The target is an AMP-binding protein from Enterobacterales, possibly just one domain of it. Its binding site is mostly helical, with some loop residues, and mixes charged side chains with nonpolar patches. The binder is an antibody Fv.

Target sequence: AQLVMAPPDAHRDPEALQQLFARYKVTTTHFVPSMLAAFVAALDHPAAIACCASLRNVFCSGAALPTDLSRSWETLTRVPLHNL

Starting heavy and light chains: VH: DVQLQESGPSLVKPSQTLSLTCSVTGDSVSSNGWSWIRKFPGNRLEYMGYVNSGGSTYYNPSLKSRISITRDTSKNQYYLDLNSVTTEDTATYYCANRLLYYWGQGTLVTVSA VL: DIVLTQSPATLSVTPGNSVSLSCRASQSIDIFLHWYQQKSHESPRLLIKYASESMSGIPSRFSGSGSGTDFTLSINSVETEDFGMYFCQQSYNRPRTFGGGTKLEIK

This is the structural model for those sequences.
């Protein structure tokens, strides 16, 4: 298993983050809600969703997490989202 | 809540560039992705493209080199430029977030000599 | 591009009756099909995402079903405010595409 903590600047391009997840087989990662929203919006084709295949646990903290966002995440990825 | 509002000319002459602005409130242009969609007479909808939170773009191949989507994070706006328009570009233009959950009210642009 | 074919083009219904609207995809799109309502002079409104997940605030008389290539929007006991256009939209592959729409009108 590999934990990769994305620096804030990496979140500015969600397609780049998809490539990092796929390249390093990331299993665990963390988002703030605004970054999760941008990342979910970029899961808009099969190859993008496949980049999440190694994820096991995803944590979200900082601000209030909208219910529709967490549902979209779980529908798209089938990965548990833990609101801290 | 996120709100989007289109602005720009309602009439553009053929061969000119159609330029539209979307003003965003309730979210930062730089923290999300943003789209343009148009609806032709006869109710056909076409997804035109997006700019993502990092500033990278995707354009529908049907529009290829004619389309440009840009943003100004200091004004919290993003823009559509569509070059070399013809009467077939007459449509109602909508801005929306990338997921298409929030839409602007739409603005009719007529292309006519 | 993935083509979405909606049928029928127009559906006439007496308020109180139930209807089903069809959307067929030119290839499998799994569950990545969404339904929008657009009334005259309004913007599209998302009703159902991912084939069957109702958006917050949408009346329970709207429901969606299907996966793969065949999708249905059902409206139980149509109300007068339901008349308008209905579009399906896929997010399976780029570009996102829309169906041609179904007009729901009073019989």
């Amino acid at each position: 298993a590999q934990l990769v903590m994305a620096p804030p600047d990496a979140h500015r391009d969600p397609e780049a983050l998809q490539q990092l997840f796929a390249r390093y087989k990331v299993t665990t990662t963390h988002f703030v809600p605004s970054m999760l929203a941008a990342f979910v919006a970029a899961l808009d084709h099969p190859a993008a969703i496949a980049c999440c295949a190694s994820l096991r646990n995803v944590f979200c903290s900082g601000a209030a997490l909208p219910t529709d966002l967490s549902r979209s995440w779980e529908t798209l990825t089938r990965v548990p989202l833990h609101n801290l | 809540d996120v709100q989007l509002q289109e602005s720009g000319p309602s009439l553009v002459k053929p061969s000119q560039t159609l330029s539209l602005t979307c003003s965003v409130t309730g979210d930062s242009v730089s923290s999300n992705g943003w789209s343009w969609i148009r609806k032709f007479p006869g109710n056909r909808l076409e997804y035109m493209g997006y700019v993502n939170s990092g500033g990278s773009t995707y354009y529908n191949p049907s529009l290829k080199s004619r389309i440009s989507i840009t943003r100004d994070t200091s004004k919290n706006q993003y823009y559509l430029d569509l070059n070399s328009v013809t009467t077939e570009d007459t449509a109602t233009y909508y801005c929306a977030n990338r997921l298409l959950y929030y839409w602007g009210q739409g603005t009719l642009v007529t292309v006519s000599a | 591009d993935i083509v979405l074919t909606q049928s029928p083009a127009t559906l006439s219904v007496t308020p109180g009756n139930s209807v089903s609207l069809s959307c067929r995809a030119s290839q499998s799109i799994d569950i990545f099909l969404h339904w929008y309502q657009q009334k005259s002079h309004e913007s599209p409104r998302l009703l159902i995402k991912y084939a069957s997940e109702s958006m917050s605030g949408i009346p329970s008389r709207f429901s969606g079903s299907g996966s793969g290539t065949d999708f249905t929007l059902s409206i139980n006991s149509v109300e007068t405010e339901d008349f308008g256009m209905y579009f399906c939209q896929q997010s399976y592959n780029r570009p996102r595409t829309f169906g041609g729409g179904t007009k729901l009108e009073i019989k």

Numbering runs sequentially along each chain rather than following an antibody scheme. Binder residues are marked heavy or light; all others belong to the target. Every structure and outcome here is computed, and none has been confirmed by experiment. Each round is compared with the reference, the best design so far.

## Round 1: Heavy S53G, light E53Q, light N93D

In silico, heavy S53G, light E53Q and light N93D together should raise affinity. Heavy G53 still hydrogen-bonds to the target's R12 backbone. Light Q53 trades a salt bridge with R71 for packing and keeps its hydrogen bond to T75, while light D93 settles against P46. Heavy S30 also gains a bond to R12, and heavy N52 loses one to D13. No single edit can take the credit, and all three carry forward.

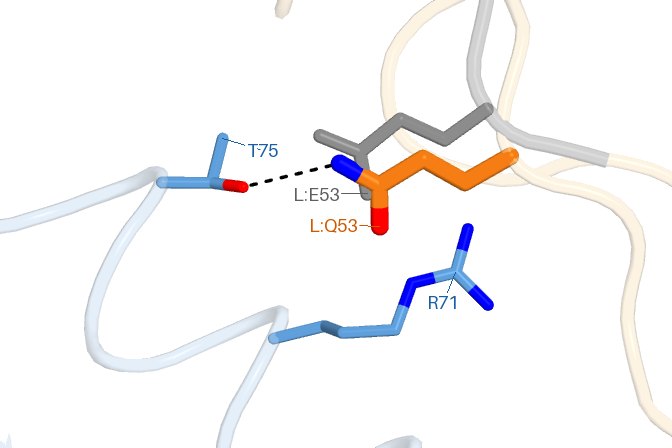
Light E53Q beside target R71 and T75, with the old side chain gray, the new one orange and target residues blue. Throughout, dashed lines are the polar contacts of just the one model drawn; a bond that most other predictions lack is treated as absent in the text.

## Round 2: Light S54N

According to the prediction, the light S54N variant binds about as well as the reference. This CDR-L2 serine only grazes R71, and asparagine grazes D68 and R71, suggesting a peripheral position. The reference stands.

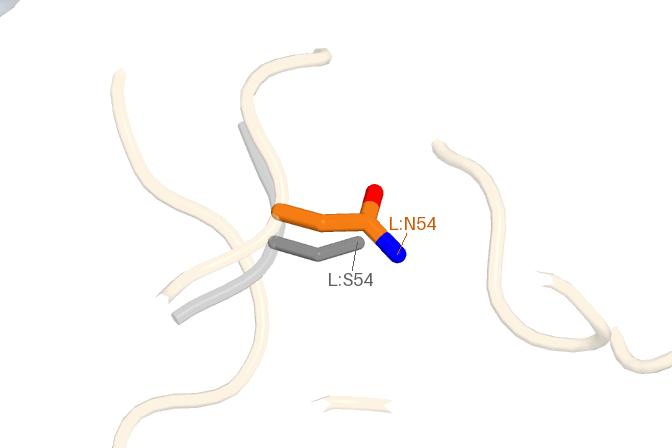
Light S54N, with no target residue near enough to draw.

## Round 3: Heavy R98V

Adding heavy R98V is expected to weaken binding. In CDR-H3, arginine forms salt bridges with E15 and D44 and lies against A41 and A42. Short, uncharged valine keeps only the A41 packing, and E15 also loses its hydrogen bonds from heavy Y50 and heavy N52. Arginine probably organizes this acidic region, and it stays.

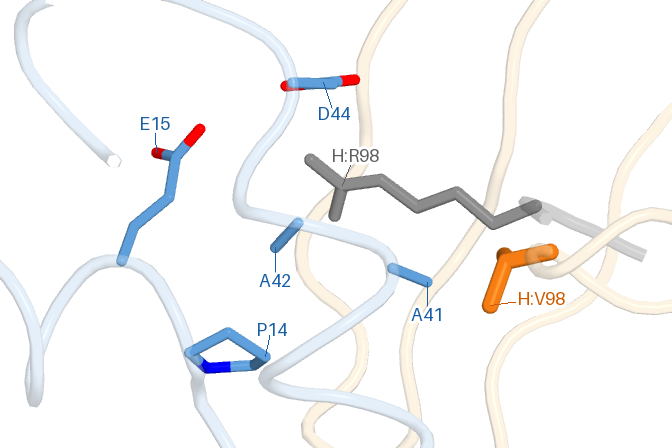
Heavy R98V with target P14, E15, A41, A42 and D44.

## Round 4: Heavy G53K, heavy S56H, light R96F

For heavy G53K, heavy S56H and light R96F, the computed verdict is strongly destabilizing for binding. Lysine rests against R12 and P14, but the backbone bonds to R12 disappear. Histidine, like serine, merely brushes D13, and phenylalanine puts a nonpolar ring against charged D44. The new packing seems a poor exchange for hydrogen bonds, and the set is dropped.

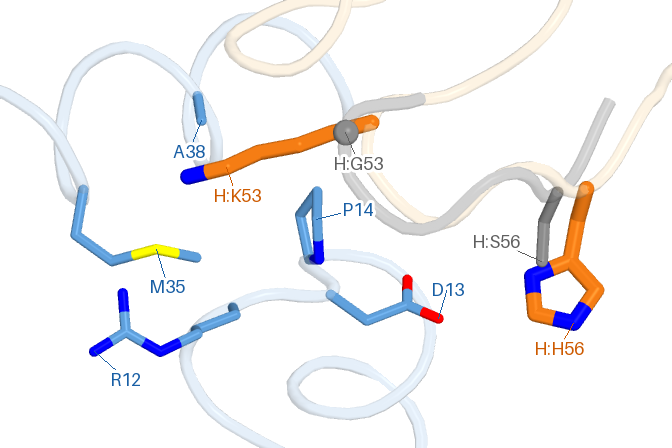
Heavy G53K and heavy S56H with target R12, D13, P14, M35 and A38.

## Round 5: Heavy N52R

In silico, heavy N52R should lower affinity sharply. This CDR-H2 asparagine sits against P14 and hydrogen-bonds to E15. The variant cannot be placed reliably, so its contacts are unknown. Arginine may be too bulky here, despite a charge that complements E15. Asparagine stays.

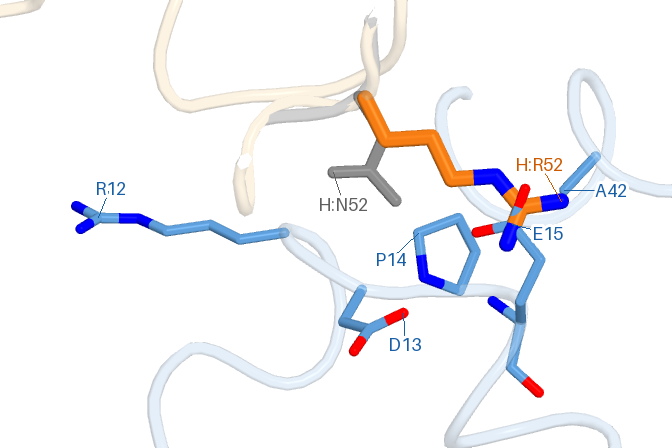
Heavy N52R laid onto the earlier design's pose, with target R12, D13, P14, E15 and A42.

## Round 6: Light D30N

The light D30N variant is predicted to bind worse than the reference. The CDR-L1 aspartate is just within reach of R78, whereas asparagine makes no consistent contact. Losing a longer-range charge attraction could explain the result, though the contact evidence is thin. Aspartate stays.

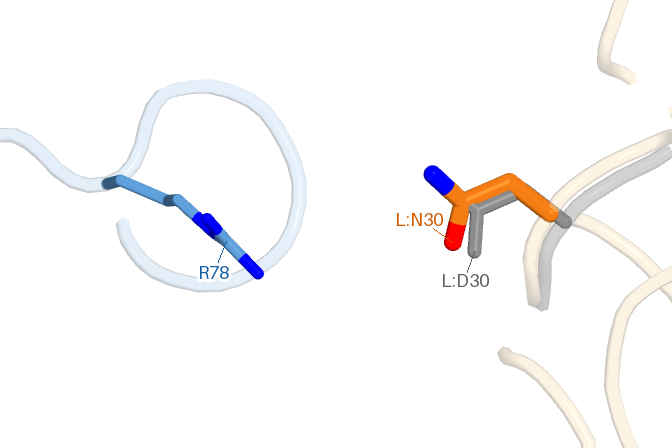
Light D30N with target R78.

## Round 7: Light D93R

Introducing light D93R should weaken modelled binding. Aspartate in CDR-L3 rests on P46, while arginine finds no lasting partner, and light I31 also loses its packing with T75. The short acidic residue apparently fits this spot better and is retained.

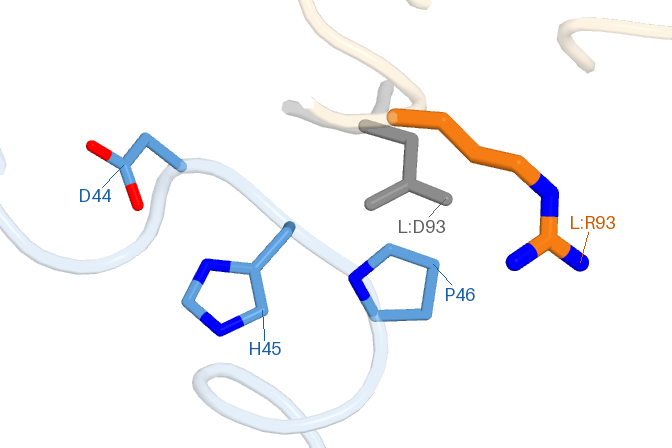
Light D93R with target D44, H45 and P46.

## Round 8: Heavy L99A

Heavy L99A is computed to stabilize binding. Leucine in CDR-H3 presses against A41, which alanine hardly reaches. The packing of light Q53 on R71 and the salt bridge from light R94 to D44 also go, so the contacts do not explain the gain. This variant becomes the reference.

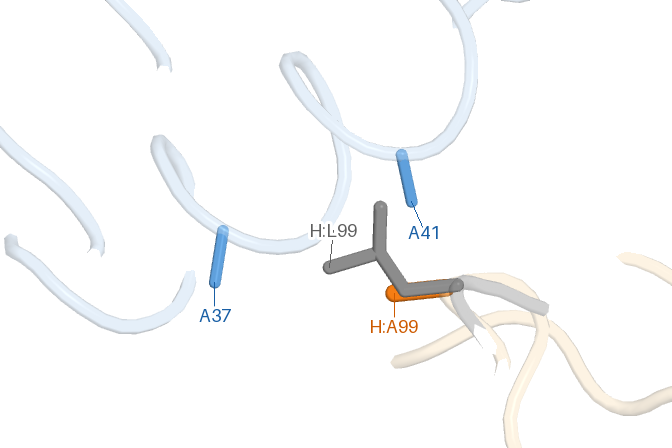
Heavy L99A with target A37 and A41.

## Round 9: Light Y50V

In silico, light Y50V should greatly reduce affinity. The CDR-L2 tyrosine spreads across S72, T75 and L76 on a target helix, but valine reaches only T75. Nearby hydrogen bonds rearrange, with light Q53 losing its bond to T75. The broad ring probably provides coverage that valine cannot, and tyrosine stays.

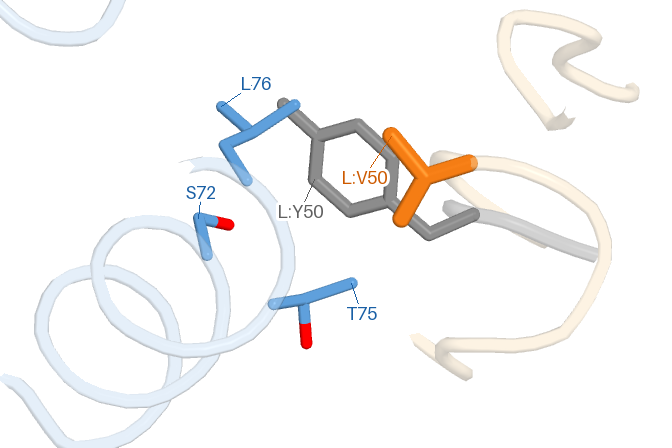
Light Y50V with target S72, T75 and L76.

## Round 10: Heavy Y101H

According to the prediction, the heavy Y101H variant binds much like the reference. This CDR-H3 tyrosine only skims S72, and histidine has no regular contact, so little seems at stake. Elsewhere, light R94 gains salt bridges while heavy S30 and light K49 lose hydrogen bonds. The reference is unchanged.

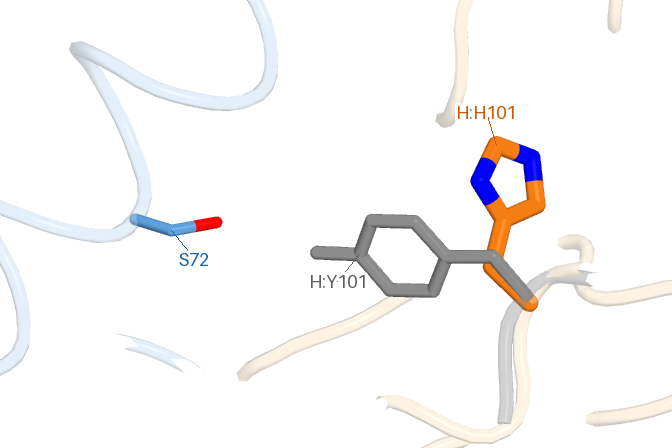
Heavy Y101H with target S72.

## Round 11: Heavy N52S, heavy A99L, light I31K

Adding heavy N52S, heavy A99L and light I31K is expected to make binding much weaker. Serine gives up asparagine's hold on P14 and E15. Leucine regains A41 but reverses the favorable edit of round 8. Lysine replaces packing on T75 with a positive charge near R78, which probably repels it. Any of these could contribute, and none is kept.

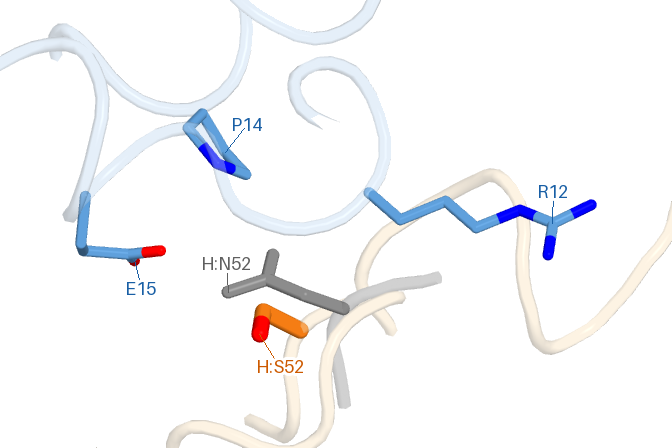
Heavy N52S with target R12, P14 and E15.

## Round 12: Light I31V, light S56V, light Y92E

For light I31V, light S56V and light Y92E, the predicted verdict is a large loss of binding. In the reference, the isoleucine contacts T75, the serine hydrogen-bonds to D68 and the tyrosine lies against P46. Valine lacks serine's hydroxyl and glutamate lacks a ring to cover proline, but without a trustworthy pose these remain possible causes only. The set is discarded.

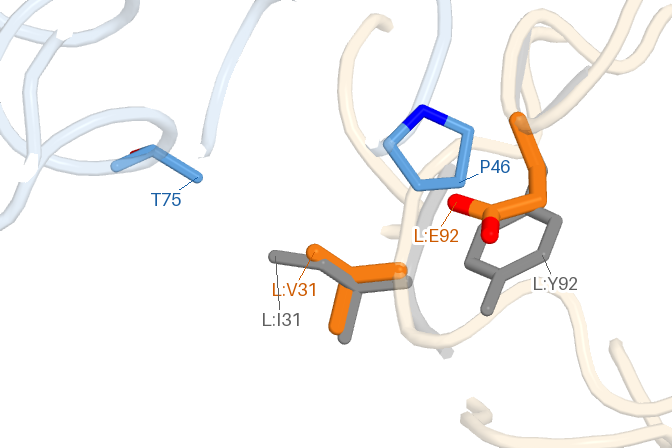
Light Y92E and light I31V laid onto the earlier design's pose, with target P46 and T75.

## Round 13: Heavy N52D, heavy A99M, light S91N

In silico, heavy N52D, heavy A99M and light S91N should lower affinity severely. No dependable binding geometry emerges. Aspartate would put a negative charge where asparagine bonds to E15, while the other edits enlarge small residues near A41 and near D44 and H45. Repulsion and crowding are both plausible, and the reference stands.

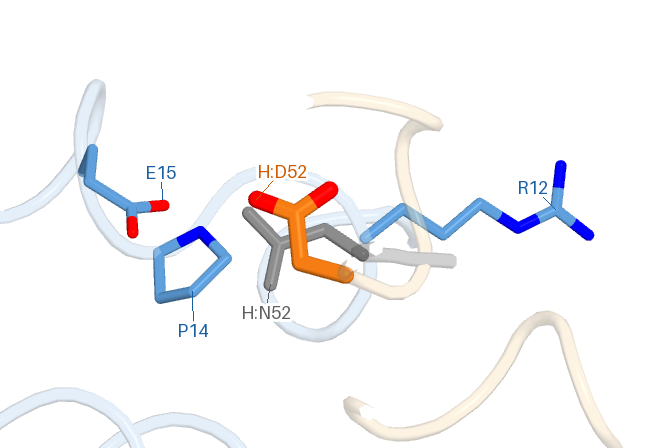
Heavy N52D with target R12, P14 and E15.

## Round 14: Light I31T

The light I31T variant is predicted to bind better than the reference. Threonine in CDR-L1 touches T75 less than isoleucine does, yet light K49 gains a salt bridge with D68, heavy Y50 packs against E15 and heavy A99 meets A41. The smaller, polar residue may let the whole interface seat better. This edit carries forward.

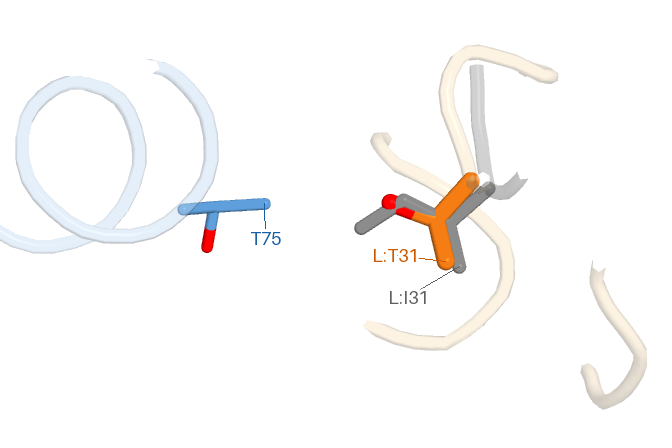
Light I31T with target T75.

## Round 15: Heavy Y101L

Adding heavy Y101L should leave predicted binding about the same. Tyrosine has marginal contact with D68 and S72, and leucine holds neither, while heavy A99 loses its packing on A41. As with histidine, the position appears tolerant. The reference remains.

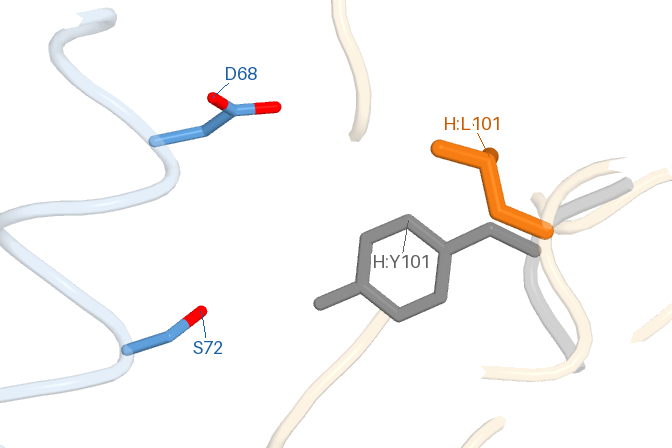
Heavy Y101L with target D68 and S72.

## What the predictions favor

The best design comes from round 14 and carries heavy S53G, heavy L99A, light I31T, light E53Q and light N93D. It is predicted to bind far better than the start, with a confidently modelled interface.

Final sequences: VH: DVQLQESGPSLVKPSQTLSLTCSVTGDSVSSNGWSWIRKFPGNRLEYMGYVNGGGSTYYNPSLKSRISITRDTSKNQYYLDLNSVTTEDTATYYCANRALYYWGQGTLVTVSA VL: DIVLTQSPATLSVTPGNSVSLSCRASQSIDTFLHWYQQKSHESPRLLIKYASQSMSGIPSRFSGSGSGTDFTLSINSVETEDFGMYFCQQSYDRPRTFGGGTKLEIK

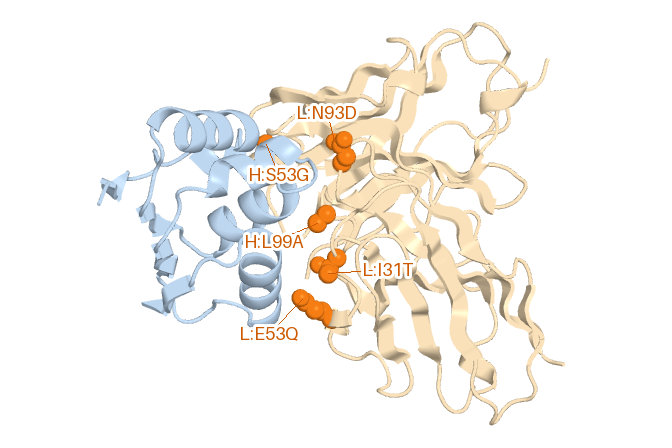
The whole final complex, with the target pale blue, the binder pale orange and side chains that differ from the start as orange spheres.

The predictions favor positive charge facing the target's E15 and D44, supplied by heavy R98 alongside light R94 and light R96. Next to it, they favor the compact, neutral amide of heavy N52, which joins heavy Y50 in hydrogen-bonding to E15, while heavy-chain backbone groups hold R12. Aromatic rings cover the less charged surfaces: light Y50 on S72, T75 and L76, light F32 on I49 and L76, and light Y92 on P46. Light K49 and light Q53 add polar contacts with D68, S72 and T75.

Smaller side chains are preferred at heavy 99 (alanine) and light 31 (threonine), and aspartate at light 30 and light 93, while heavy 101 tolerates both replacements tried. The changes to avoid are removing the arginine at heavy 98, shrinking the ring at light 50, neutralizing light 30, and placing arginine at heavy 52 or light 93.